The target is an HD domain-containing protein from bacteria.

Target sequence: MEAPGTFHHSLIVANLAEKVAQELGANPLLSKVGALYHDIGKTKRPAFFIENQRGENPHDKISPNLSTLIVHSHVKDGLELAQKYKLPEAIQNFIPEHQGTSLAAYFYHKAKQGEYGDSVDENDFRYPGPKPQSKETAILMVSDAVEATSRTLEKPTPIRIQSMVKKIISKCLEDGQFDECGLSFKELSVMADVLTQILTTMYHKRIEYPDAETNKINFDKKQNNFITRNLELKEGK

Starting nanobody, numbered sequentially along the chain: QVQLQESGGGLVQPGGSLRLSCAASGSISSLFNVGWYRQPPGKQREWVATIFSSGYIMYADSVKGRFAISRDNAKNTVYLQMNDLKPEDTAVYYCNAGKSGGISWGQGTQVTVSS

This is the structural model for those sequences.
């Protein structure tokens, strides 16, 4: 498997997107399948995507502009693969729409801090779009971002997970990424609650079993809902 | 940096047709995508259609079946054929190019559909 972290990420995101779509009355099967394929373009240069990295970051050795080029190319490469394998149009649309016109913020700000920061053009760091055109592709945009960001939380308490989810949704809204997808403010609120609930359960389960079997736990089967006592194990040792 | 210039706008009756052109100063085959956007009077710019370097094409629901995007690599031009035009299609139409590491915009061309 050329990109094992990408595959694992896509499985988690597919479960998040399916559940959100179910709660909103959107299309859960479409959301799940679209999410499974959304990042197939990362198989071309897997080491440049954090979920596939083994401790070294090749972006540290190249300019922010080249880093942005490489990261943006997963959309192009994904569409090429999706057309090669003749995926349905509805599934292919998830590939460009999941990034919309969002900013590669880390690389943009890194470039702004450089020698020629005053001449940096924000447009050089934005995905080419289109913005999400459906509820399902907007759900994927958020689910993708919250899954990736949740892995960076040092102590993923329920409050910190909720704050992170709300912040991501608010930033997408402020950036205009929801302008064309048809989500209402009520639906954004429901999405925040559902994502927070699933992620909290997922991290509560990891805390319960820090030393063993964490890779074997099926997230869909954690029924184990957890008791609050187990939150103490998240501190590691 | 690719420069883009739109042309082909104008005044047309409802039900009529126009063809917009987006001419590029550089090779369009090297771009990730070329898209058409429009800004109706008093509204935000909205997406219309995109053609990707792979040949994949996407349309906004509001224009699907009426508009057709195409590309001529030899002429470095992307076209938007607009049929069955409606008053709500009145807007300034912009093309843009998604390239590795950025987006370039054209200057826009006015389309007015008036009964």
């Amino acid at each position: 498997m050329e990109a094992p972290g990408t595959f694992h990420h896509s499985l988690i995101v597919a479960n998040l997107a399916e559940k959100v779509a179910q709660e909103l009355g959107a299309n859960p099967l479409l959301s799940k399948v679209g999410a499974l394929y959304h990042d197939i373009g990362k198989t071309k240069r897997p080491a440049f995507f954090i979920e596939n990295q083994r401790g070294e970051n090749p972006h540290d050795k190249i300019s922010p502009n080249l880093s942005t080029l490489i990261v943006h190319s997963h959309v192009k490469d994904g569409l090429e693969l999706a057309q090669k394998y003749k995926l349905p149009e509805a599934i292919q649309n998830f590939i460009p729409e999941h990034q919309g016109t969002s900013l590669a913020a880390y690389f943009y700000h890194k470039a702004k801090q450089g020698e020629y920061g005053d001449s940096v053009d924000e447009n050089d760091f934005r995905y080419p779009g289109p913005k999400p055109q459906s509820k399902e592709t907007a759900i994927l945009m958020v689910s993708d971002a919250v899954e990736a960001t949740s892995r960076t939380l040092e102590k993923p308490t329920p409050i910190r997970i909720q704050s992170m989810v709300k912040k991501i949704i608010s930033k997408c809204l402020e950036d205009g990424q929801f302008d064309e997808c048809g989500l209402s403010f009520k639906e954004l609120s429901v999405m925040a609650d559902v994502l927070t609930q699933i992620l909290t359960t997922m991290y509560h389960k990891r805390i319960e079993y820090p030393d063993a079997e964490t890779n074997k736990i099926n997230f869909d089967k954690k029924q184990n809902n957890f008791i609050t006592r187990n939150l103490e194990l998240k501190e590691g040792k | 940096q690719v420069q883009l210039q739109e042309s082909g706008g104008g005044l047309v009756q409802p039900g009529g047709s126009l063809r917009l052109s987006c001419a590029a100063s550089g090779s369009i085959s090297s771009l990730f995508n070329v898209g058409w956007y429009r800004q109706p009077p008093g509204k935000q710019r909205e997406w219309v259609a995109t053609i990707f370097s792979s040949g994949y094409i996407m349309y906004a629901d509001s224009v699907k079946g009426r508009f057709a995007i195409s590309r001529d690599n030899a002429k470095n031009t992307v076209y938007l054929q607009m049929n069955d035009l409606k008053p709500e299609d009145t807007a300034v139409y912009y093309c843009n190019a998604g390239k590795s590491g950025g987006i370039s915009w054209g200057q826009g061309t006015q389309v007015t559909v008036s009964s």

Every structure and every outcome below is computed by a model; none has been tested in the laboratory.

What happens if the nanobody takes M58V in CDR2 together with G102R and I103R in CDR3? In the starting design, Met58 rests against the target's Asn93, Pro96, Glu97 and Pro130. Gly102 lies near the target's Asn123 and Asp124, while Ile103 skims Asn123, Arg126, Tyr127 and Pro128.

The variant scores below the starting design, which remains the current lead. The model no longer settles on a reliable placement for the nanobody, so there are no new contacts to read. Two added positive charges beside the target's Arg126 may be part of the problem, but the three mutations cannot be judged separately.

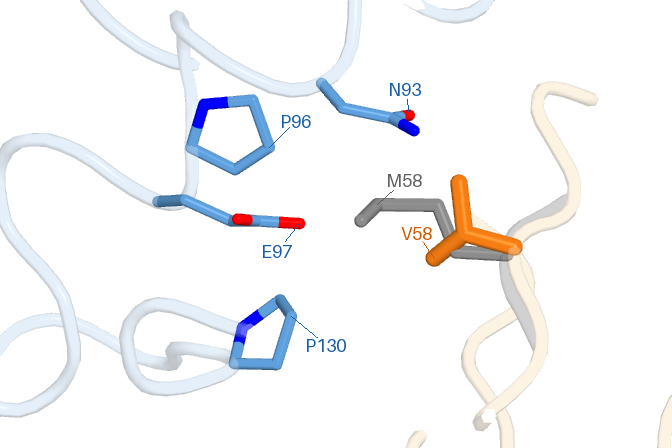
Close-up of M58V, with the old side chain gray, the new one orange and the target's Asn93, Pro96, Glu97 and Pro130 blue. In every panel, a dashed line is a polar contact in that particular model; the text goes by what most predictions agree on, which may be fewer bonds.

Can CDR2 carry an acid at position 52? The mutation is F52D, and the phenylalanine it removes sits against the target's Leu79 and Pro96.

Predicted affinity is lower, and the current lead stands. With aspartate in place, the predicted complex loses its definition. A likely reason is that a charged side chain is a poor replacement for an aromatic ring facing two nonpolar residues.

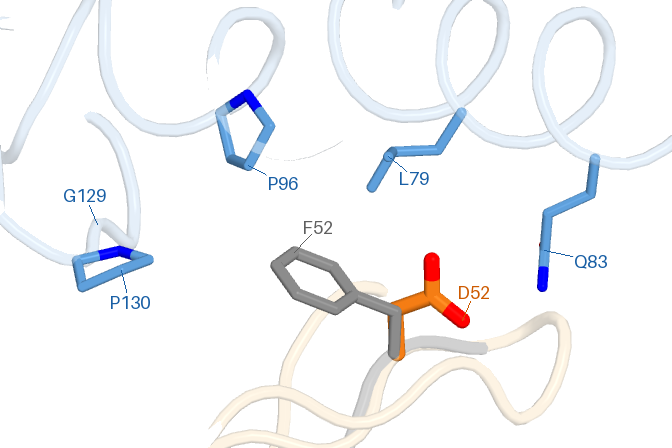
Close-up of F52D, with the target's Leu79, Gln83, Pro96, Gly129 and Pro130.

What if Y56S in CDR2 is combined with G101D and G102Q in CDR3? Tyr56 touches the target's Leu79, Gln83 and Gln92, and its side chain hydrogen-bonds to Asn93 and to the backbone of Glu89. Gly101 comes close to the target's Asp124, and Gly102 to Asn123 and Asp124.

This variant is less likely to bind, by the model, and is not carried forward. No dependable interface is predicted. Serine is far smaller than tyrosine and probably cannot cover the same surface, though the two CDR3 mutations may also contribute.

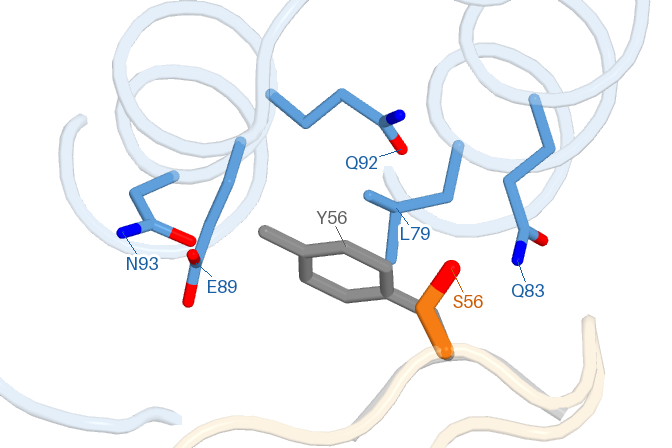
Close-up of Y56S, with the target's Leu79, Gln83, Glu89, Gln92 and Asn93.

How does the nanobody respond to F32W in CDR1 with S54N and Y56R in CDR2? Phe32 lies against the target's His72, Ser73 and Lys76; Ser54 hydrogen-bonds to Gln83; and Tyr56 makes the contacts just described.

It is predicted to bind more weakly, leaving the current lead unchanged. The model gives no trustworthy arrangement for the three new side chains. Replacing the Tyr56 ring with a flexible, charged arginine could be costly, but nothing here separates that change from the other two.

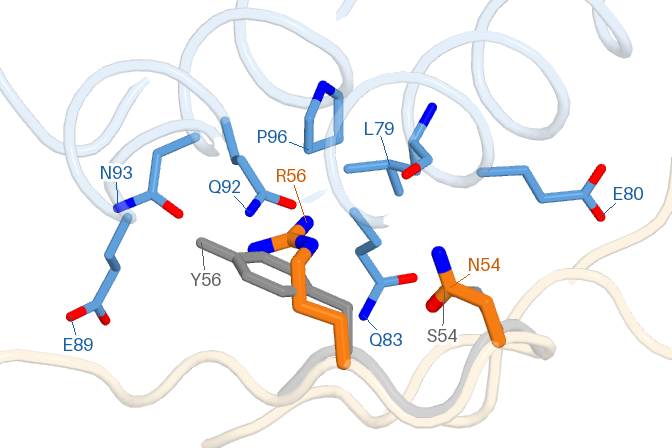
Close-up of Y56R and S54N, with the target's Leu79, Glu80, Gln83, Glu89, Gln92, Asn93 and Pro96.

Would a negative charge suit position 32, so close to a lysine? The mutation is F32E, made alone, and it replaces the ring that lies against the target's His72, Ser73 and Lys76.

The variant scores below the current lead, which is kept. The predicted interface becomes unreliable, and no pairing between Glu32 and the target's Lys76 can be claimed. The possible charge attraction apparently does not make up for the lost nonpolar surface.

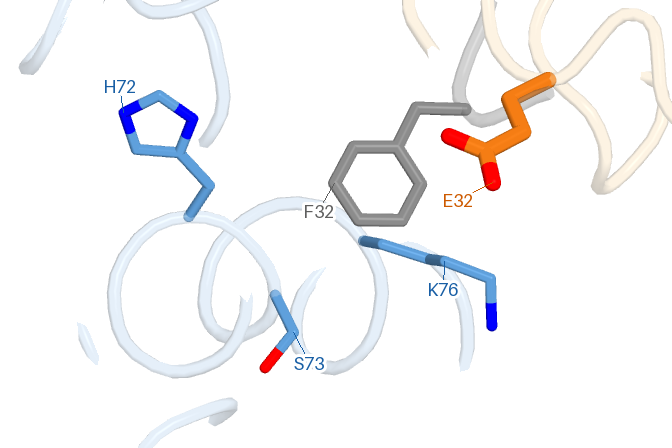
Close-up of F32E, with the target's His72, Ser73 and Lys76.

What does CDR3 gain or lose when S100G strips a side chain down to a hydrogen? Ser100 rests on the target's Leu69.

By the model, this variant is much more likely to bind, and it becomes the current lead. Gly100 itself only comes near the target's Leu69 and His72. Elsewhere, the side chain of the nanobody's Tyr37 now hydrogen-bonds to the backbone of the target's Pro128, and the backbone of Trp47 hydrogen-bonds to Glu180. Removing the small polar side chain may let the surfaces settle together better.

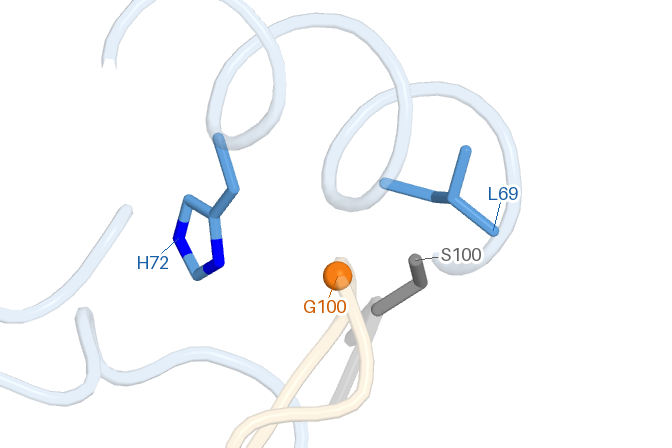
Close-up of S100G, with the target's Leu69 and His72.

Does the hydroxyl of Tyr56 matter? Y56F removes just that group. In the current lead, Tyr56 lies against the target's Leu79, Gln83, Glu89 and Gln92, and hydrogen-bonds to Asn93 and to the backbone of Glu89.

Predicted affinity is higher, so Phe56 is carried forward. Both hydrogen bonds disappear, yet the ring still covers the target's Leu79, Glu89 and Gln92, and now Asn93 as well. Nearby, Ser54 gives up its hydrogen bond to Gln83 and leans on Leu79 and Glu80. The ring seems to matter more than the hydroxyl, perhaps because a polar group is costly to bury.

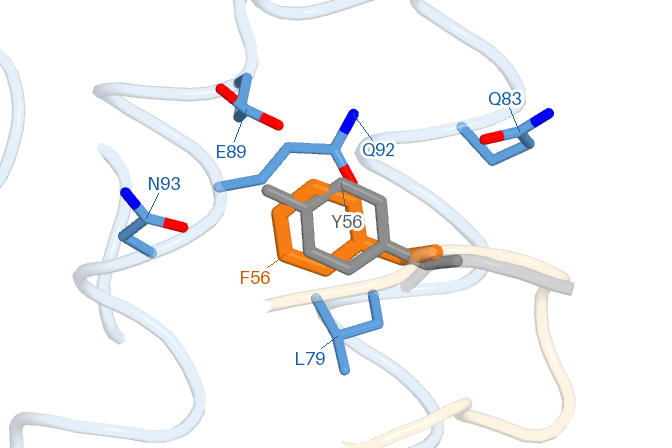
Close-up of Y56F, with the target's Leu79, Gln83, Glu89, Gln92 and Asn93.

What about the reverse exchange nearby, F52Y, which adds a hydroxyl? Phe52 sits against the target's Leu79 and Pro96.

The variant scores far below the current lead and is dropped. The model cannot place the new complex consistently. Tyrosine keeps the aromatic ring, so the loss is surprising, and the contacts offer no explanation for it.

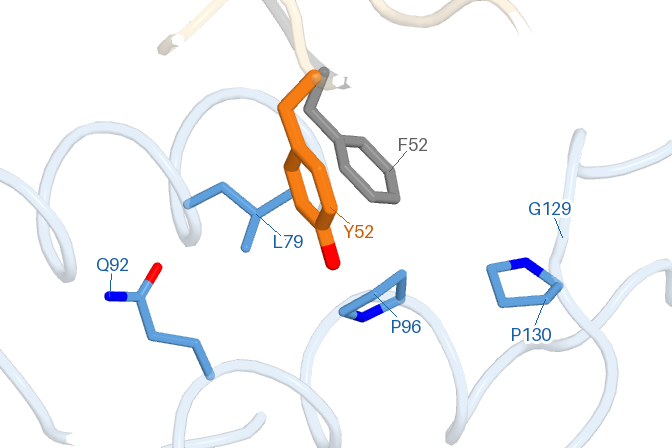
Close-up of F52Y, with the target's Leu79, Gln92, Pro96, Gly129 and Pro130.

Could a long nonpolar side chain at position 100 reach more of the target? G100M tests this in CDR3, where Gly100 passes close to the target's Leu69.

It is predicted to bind much more weakly, and Gly100 stays. The interface is no longer predicted with any certainty. Methionine is nonpolar, as Leu69 is, so bulk is the likelier difficulty.

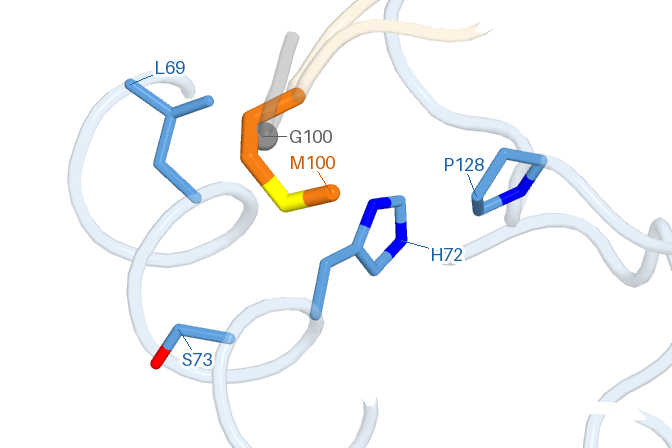
Close-up of G100M, with the target's Leu69, His72, Ser73 and Pro128.

What does N96R do at the start of CDR3? Asn96 makes only a light approach to the target's Pro128.

By the model, the variant is much less likely to bind, and the current lead is retained. No well-defined contacts remain for Arg96. A long, charged side chain may simply be too large for a place held by a compact, neutral one.

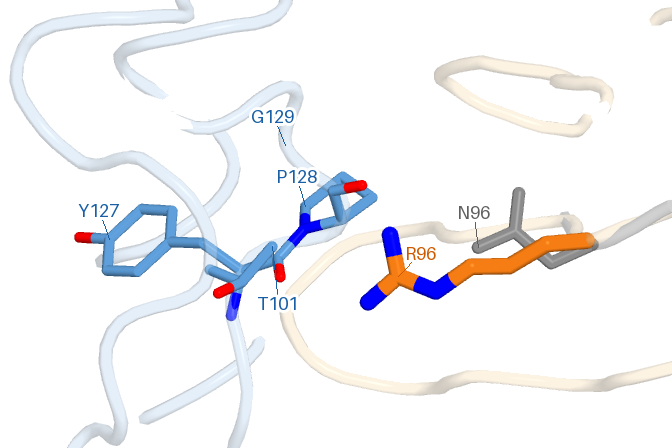
Close-up of N96R, with the target's Thr101, Tyr127, Pro128 and Gly129.

Is a smaller nonpolar side chain enough at position 32? F32V replaces the CDR1 ring that touches the target's His72, Ser73 and Lys76.

Predicted affinity is much lower, and Phe32 is kept. Val32 reaches only the target's Lys76, and the hydrogen bond from Tyr37 to the backbone of Pro128 is lost too. Valine is nonpolar but small, which suggests that this position needs the breadth of the ring.

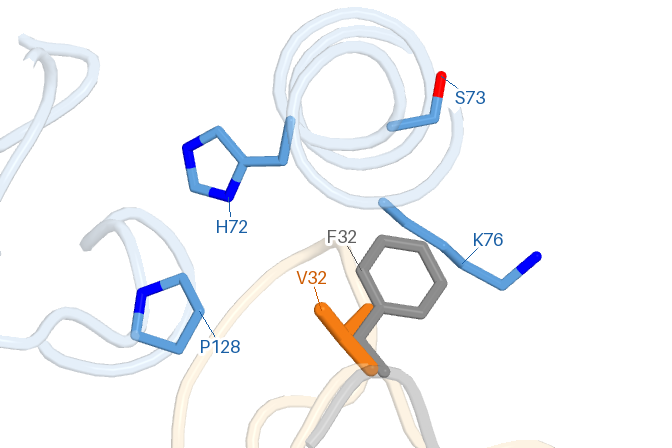
Close-up of F32V, with the target's His72, Ser73, Lys76 and Pro128.

Can a branched aliphatic side chain stand in for the ring at position 56? The mutation is F56I, and Phe56 covers the target's Leu79, Glu89, Gln92 and Asn93.

The variant scores below the current lead, so Phe56 remains. Ile56 touches the target's Leu79, Gln83 and Gln92, but not Glu89 or Asn93. Other contacts go as well: Phe32 with His72, Ser54 with Leu79, and the Tyr37 hydrogen bond to the backbone of Pro128. Isoleucine is nonpolar but lacks a broad, flat face, which may be why it falls short.

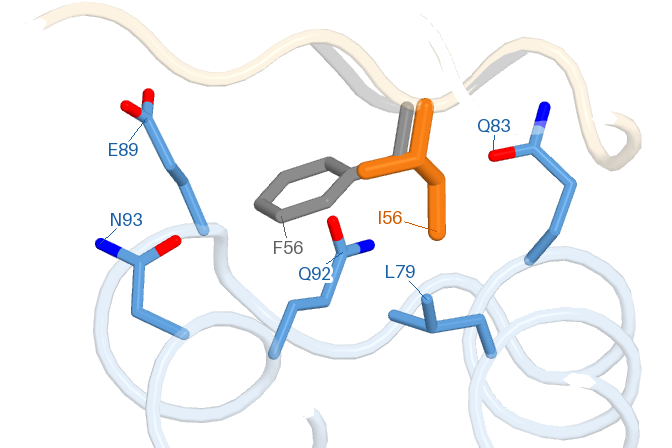
Close-up of F56I, with the target's Leu79, Gln83, Glu89, Gln92 and Asn93.

How much of Ile103 is needed in CDR3? I103A trims it to a single methyl group. Ile103 pairs backbone to backbone with the target's Asn123 and rests its side chain on Asn123 and Pro128.

The variant is predicted to bind far more weakly, and the current lead holds. The modelled interface loses its certainty. Alanine could still offer the same backbone, so the missing nonpolar bulk is the probable cause.

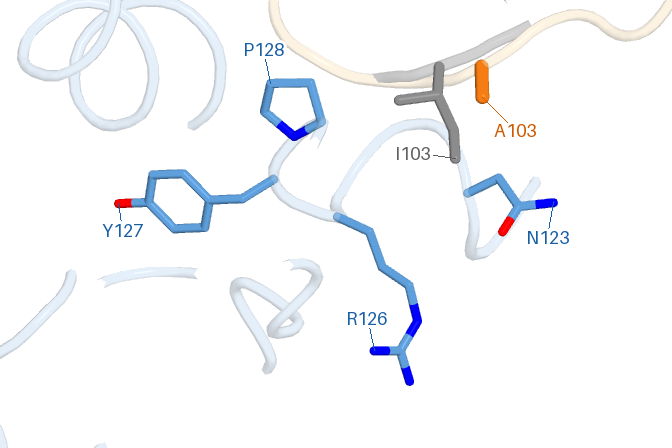
Close-up of I103A, with the target's Asn123, Arg126, Tyr127 and Pro128.

Does a branched but more polar side chain do the job there? I103T keeps a branch at position 103 and adds a hydroxyl, in place of the isoleucine that touches the target's Asn123 and Pro128.

It scores far below the current lead, and Ile103 stays. Again, no reliable placement emerges. Threonine is smaller and more polar than isoleucine, and so is probably a poorer match for Pro128.

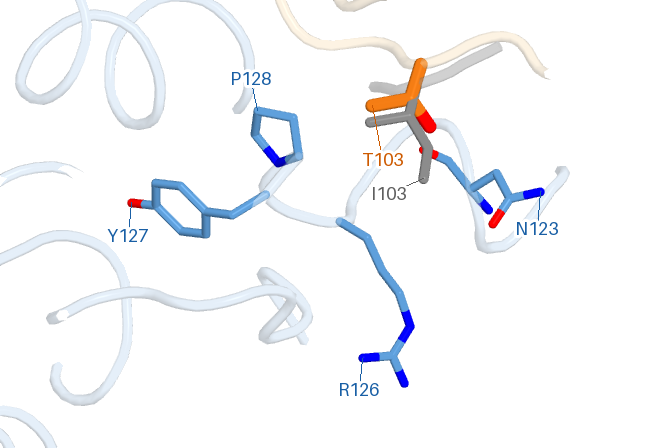
Close-up of I103T, with the target's Asn123, Arg126, Tyr127 and Pro128.

With polar target residues around position 56, would an amide fit? F56N replaces the ring that lies over the target's Leu79, Glu89, Gln92 and Asn93.

By the model, this variant is much less likely to bind, and it is set aside. No firm interface is predicted. Asparagine could in principle hydrogen-bond here, but it gives up the ring's nonpolar surface, which is probably the greater loss.

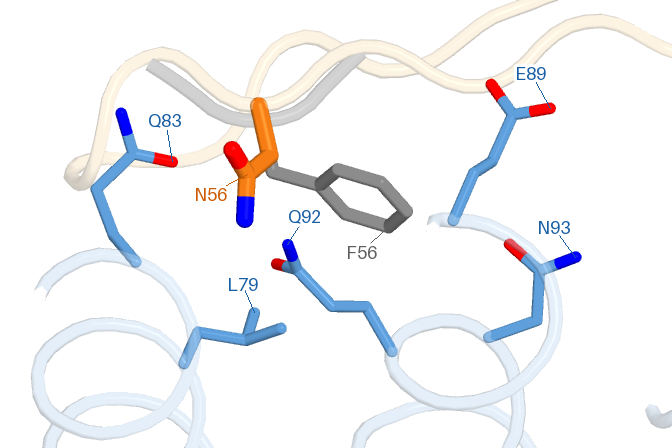
Close-up of F56N, with the target's Leu79, Gln83, Glu89, Gln92 and Asn93.

What do N33S in CDR1, F52Y in CDR2 and K99R in CDR3 do together? Asn33 rests on the target's Pro128, Phe52 on Leu79 and Pro96, and Lys99 has no steady partner.

Predicted affinity is much higher, and all three mutations enter the current lead. Ser33 only skims Pro128. Tyr52 keeps the target's Leu79 and Pro96 and adds a side-chain hydrogen bond to the backbone of Gly129, while Arg99 forms a salt bridge with Asp124. Phe32 shifts from His72 and Ser73 to Val75, Leu79 and Pro128, and Gly102 loses its backbone pairing with Asp124. The new polar and charged contacts may help, but credit cannot be divided among the three.

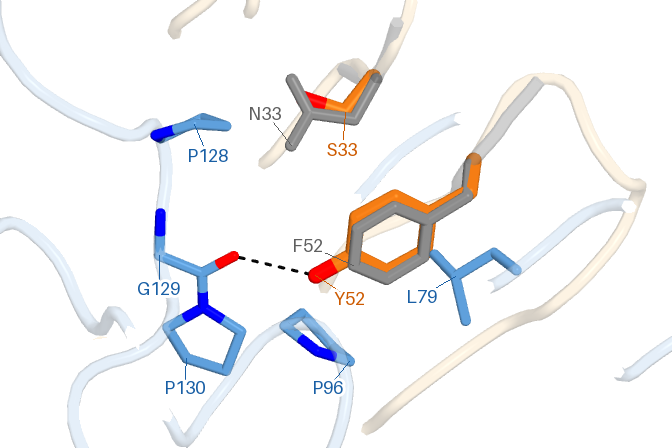
Close-up of F52Y and N33S, with the target's Leu79, Pro96, Pro128, Gly129 and Pro130.

And what if S33N and G100S are combined with I103L? Ser33 skims the target's Pro128; Gly100 passes near Thr68, Leu69, His72 and Ser73; and Ile103 pairs with the backbone of Asn123 while touching Asn123 and Pro128.

The variant is predicted to bind much more weakly, so the current lead survives. Asn33 does rest on Pro128, and Ser100 on His72, but Leu103 barely reaches Asn123. Phe32 leaves Leu79, and the hydrogen bonds from Tyr37 to Pro128 and from Trp47 to Glu180 vanish. The lost contacts fit the result, though the three mutations share the blame.

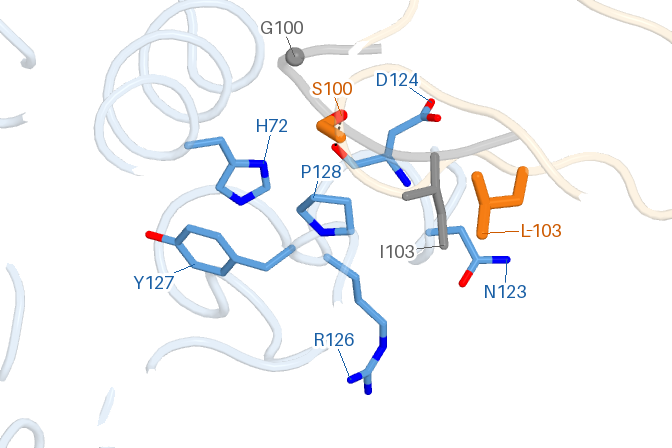
Close-up of I103L and G100S, with the target's His72, Asn123, Asp124, Arg126, Tyr127 and Pro128.

The best design overall therefore carries N33S, F52Y, Y56F, K99R and S100G, and scores far above the starting one: QVQLQESGGGLVQPGGSLRLSCAASGSISSLFSVGWYRQPPGKQREWVATIYSSGFIMYADSVKGRFAISRDNAKNTVYLQMNDLKPEDTAVYYCNAGRGGGISWGQGTQVTVSS

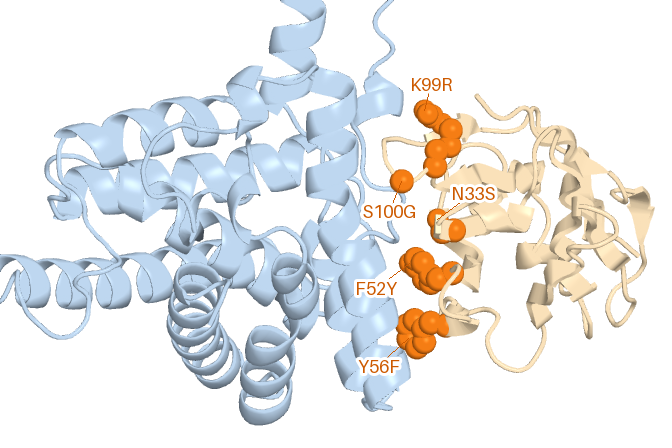
The whole final complex, with the target pale blue, the nanobody pale orange and the side chains that differ from the start shown as orange spheres.

So what does this target want from a binder? The predictions favor aromatic side chains from CDR1 and CDR2. Position 32 does best with phenylalanine: valine and glutamate both fail alone, and tryptophan was tried only in company. Position 56 also favors phenylalanine, over tyrosine, isoleucine and asparagine. At position 52 an aromatic ring suits Leu79 and Pro96 and aspartate does not, but tyrosine helps only alongside N33S and K99R.

In CDR3, the predictions favor isoleucine at 103, where alanine and threonine lose badly, and glycine at 100, where serine and methionine do worse. Asparagine is best kept at 96, since arginine is strongly disfavored. Arginine at 99 looks promising opposite the target's Asp124, as does a small serine at 33, but neither was tested alone. Met58, Tyr37 and Trp47 complete the modelled interface; the first was changed only in company, the other two never.

The things to avoid are polar or charged replacements for the nonpolar side chains at 32, 56 and 103, and added bulk at 96 and 100.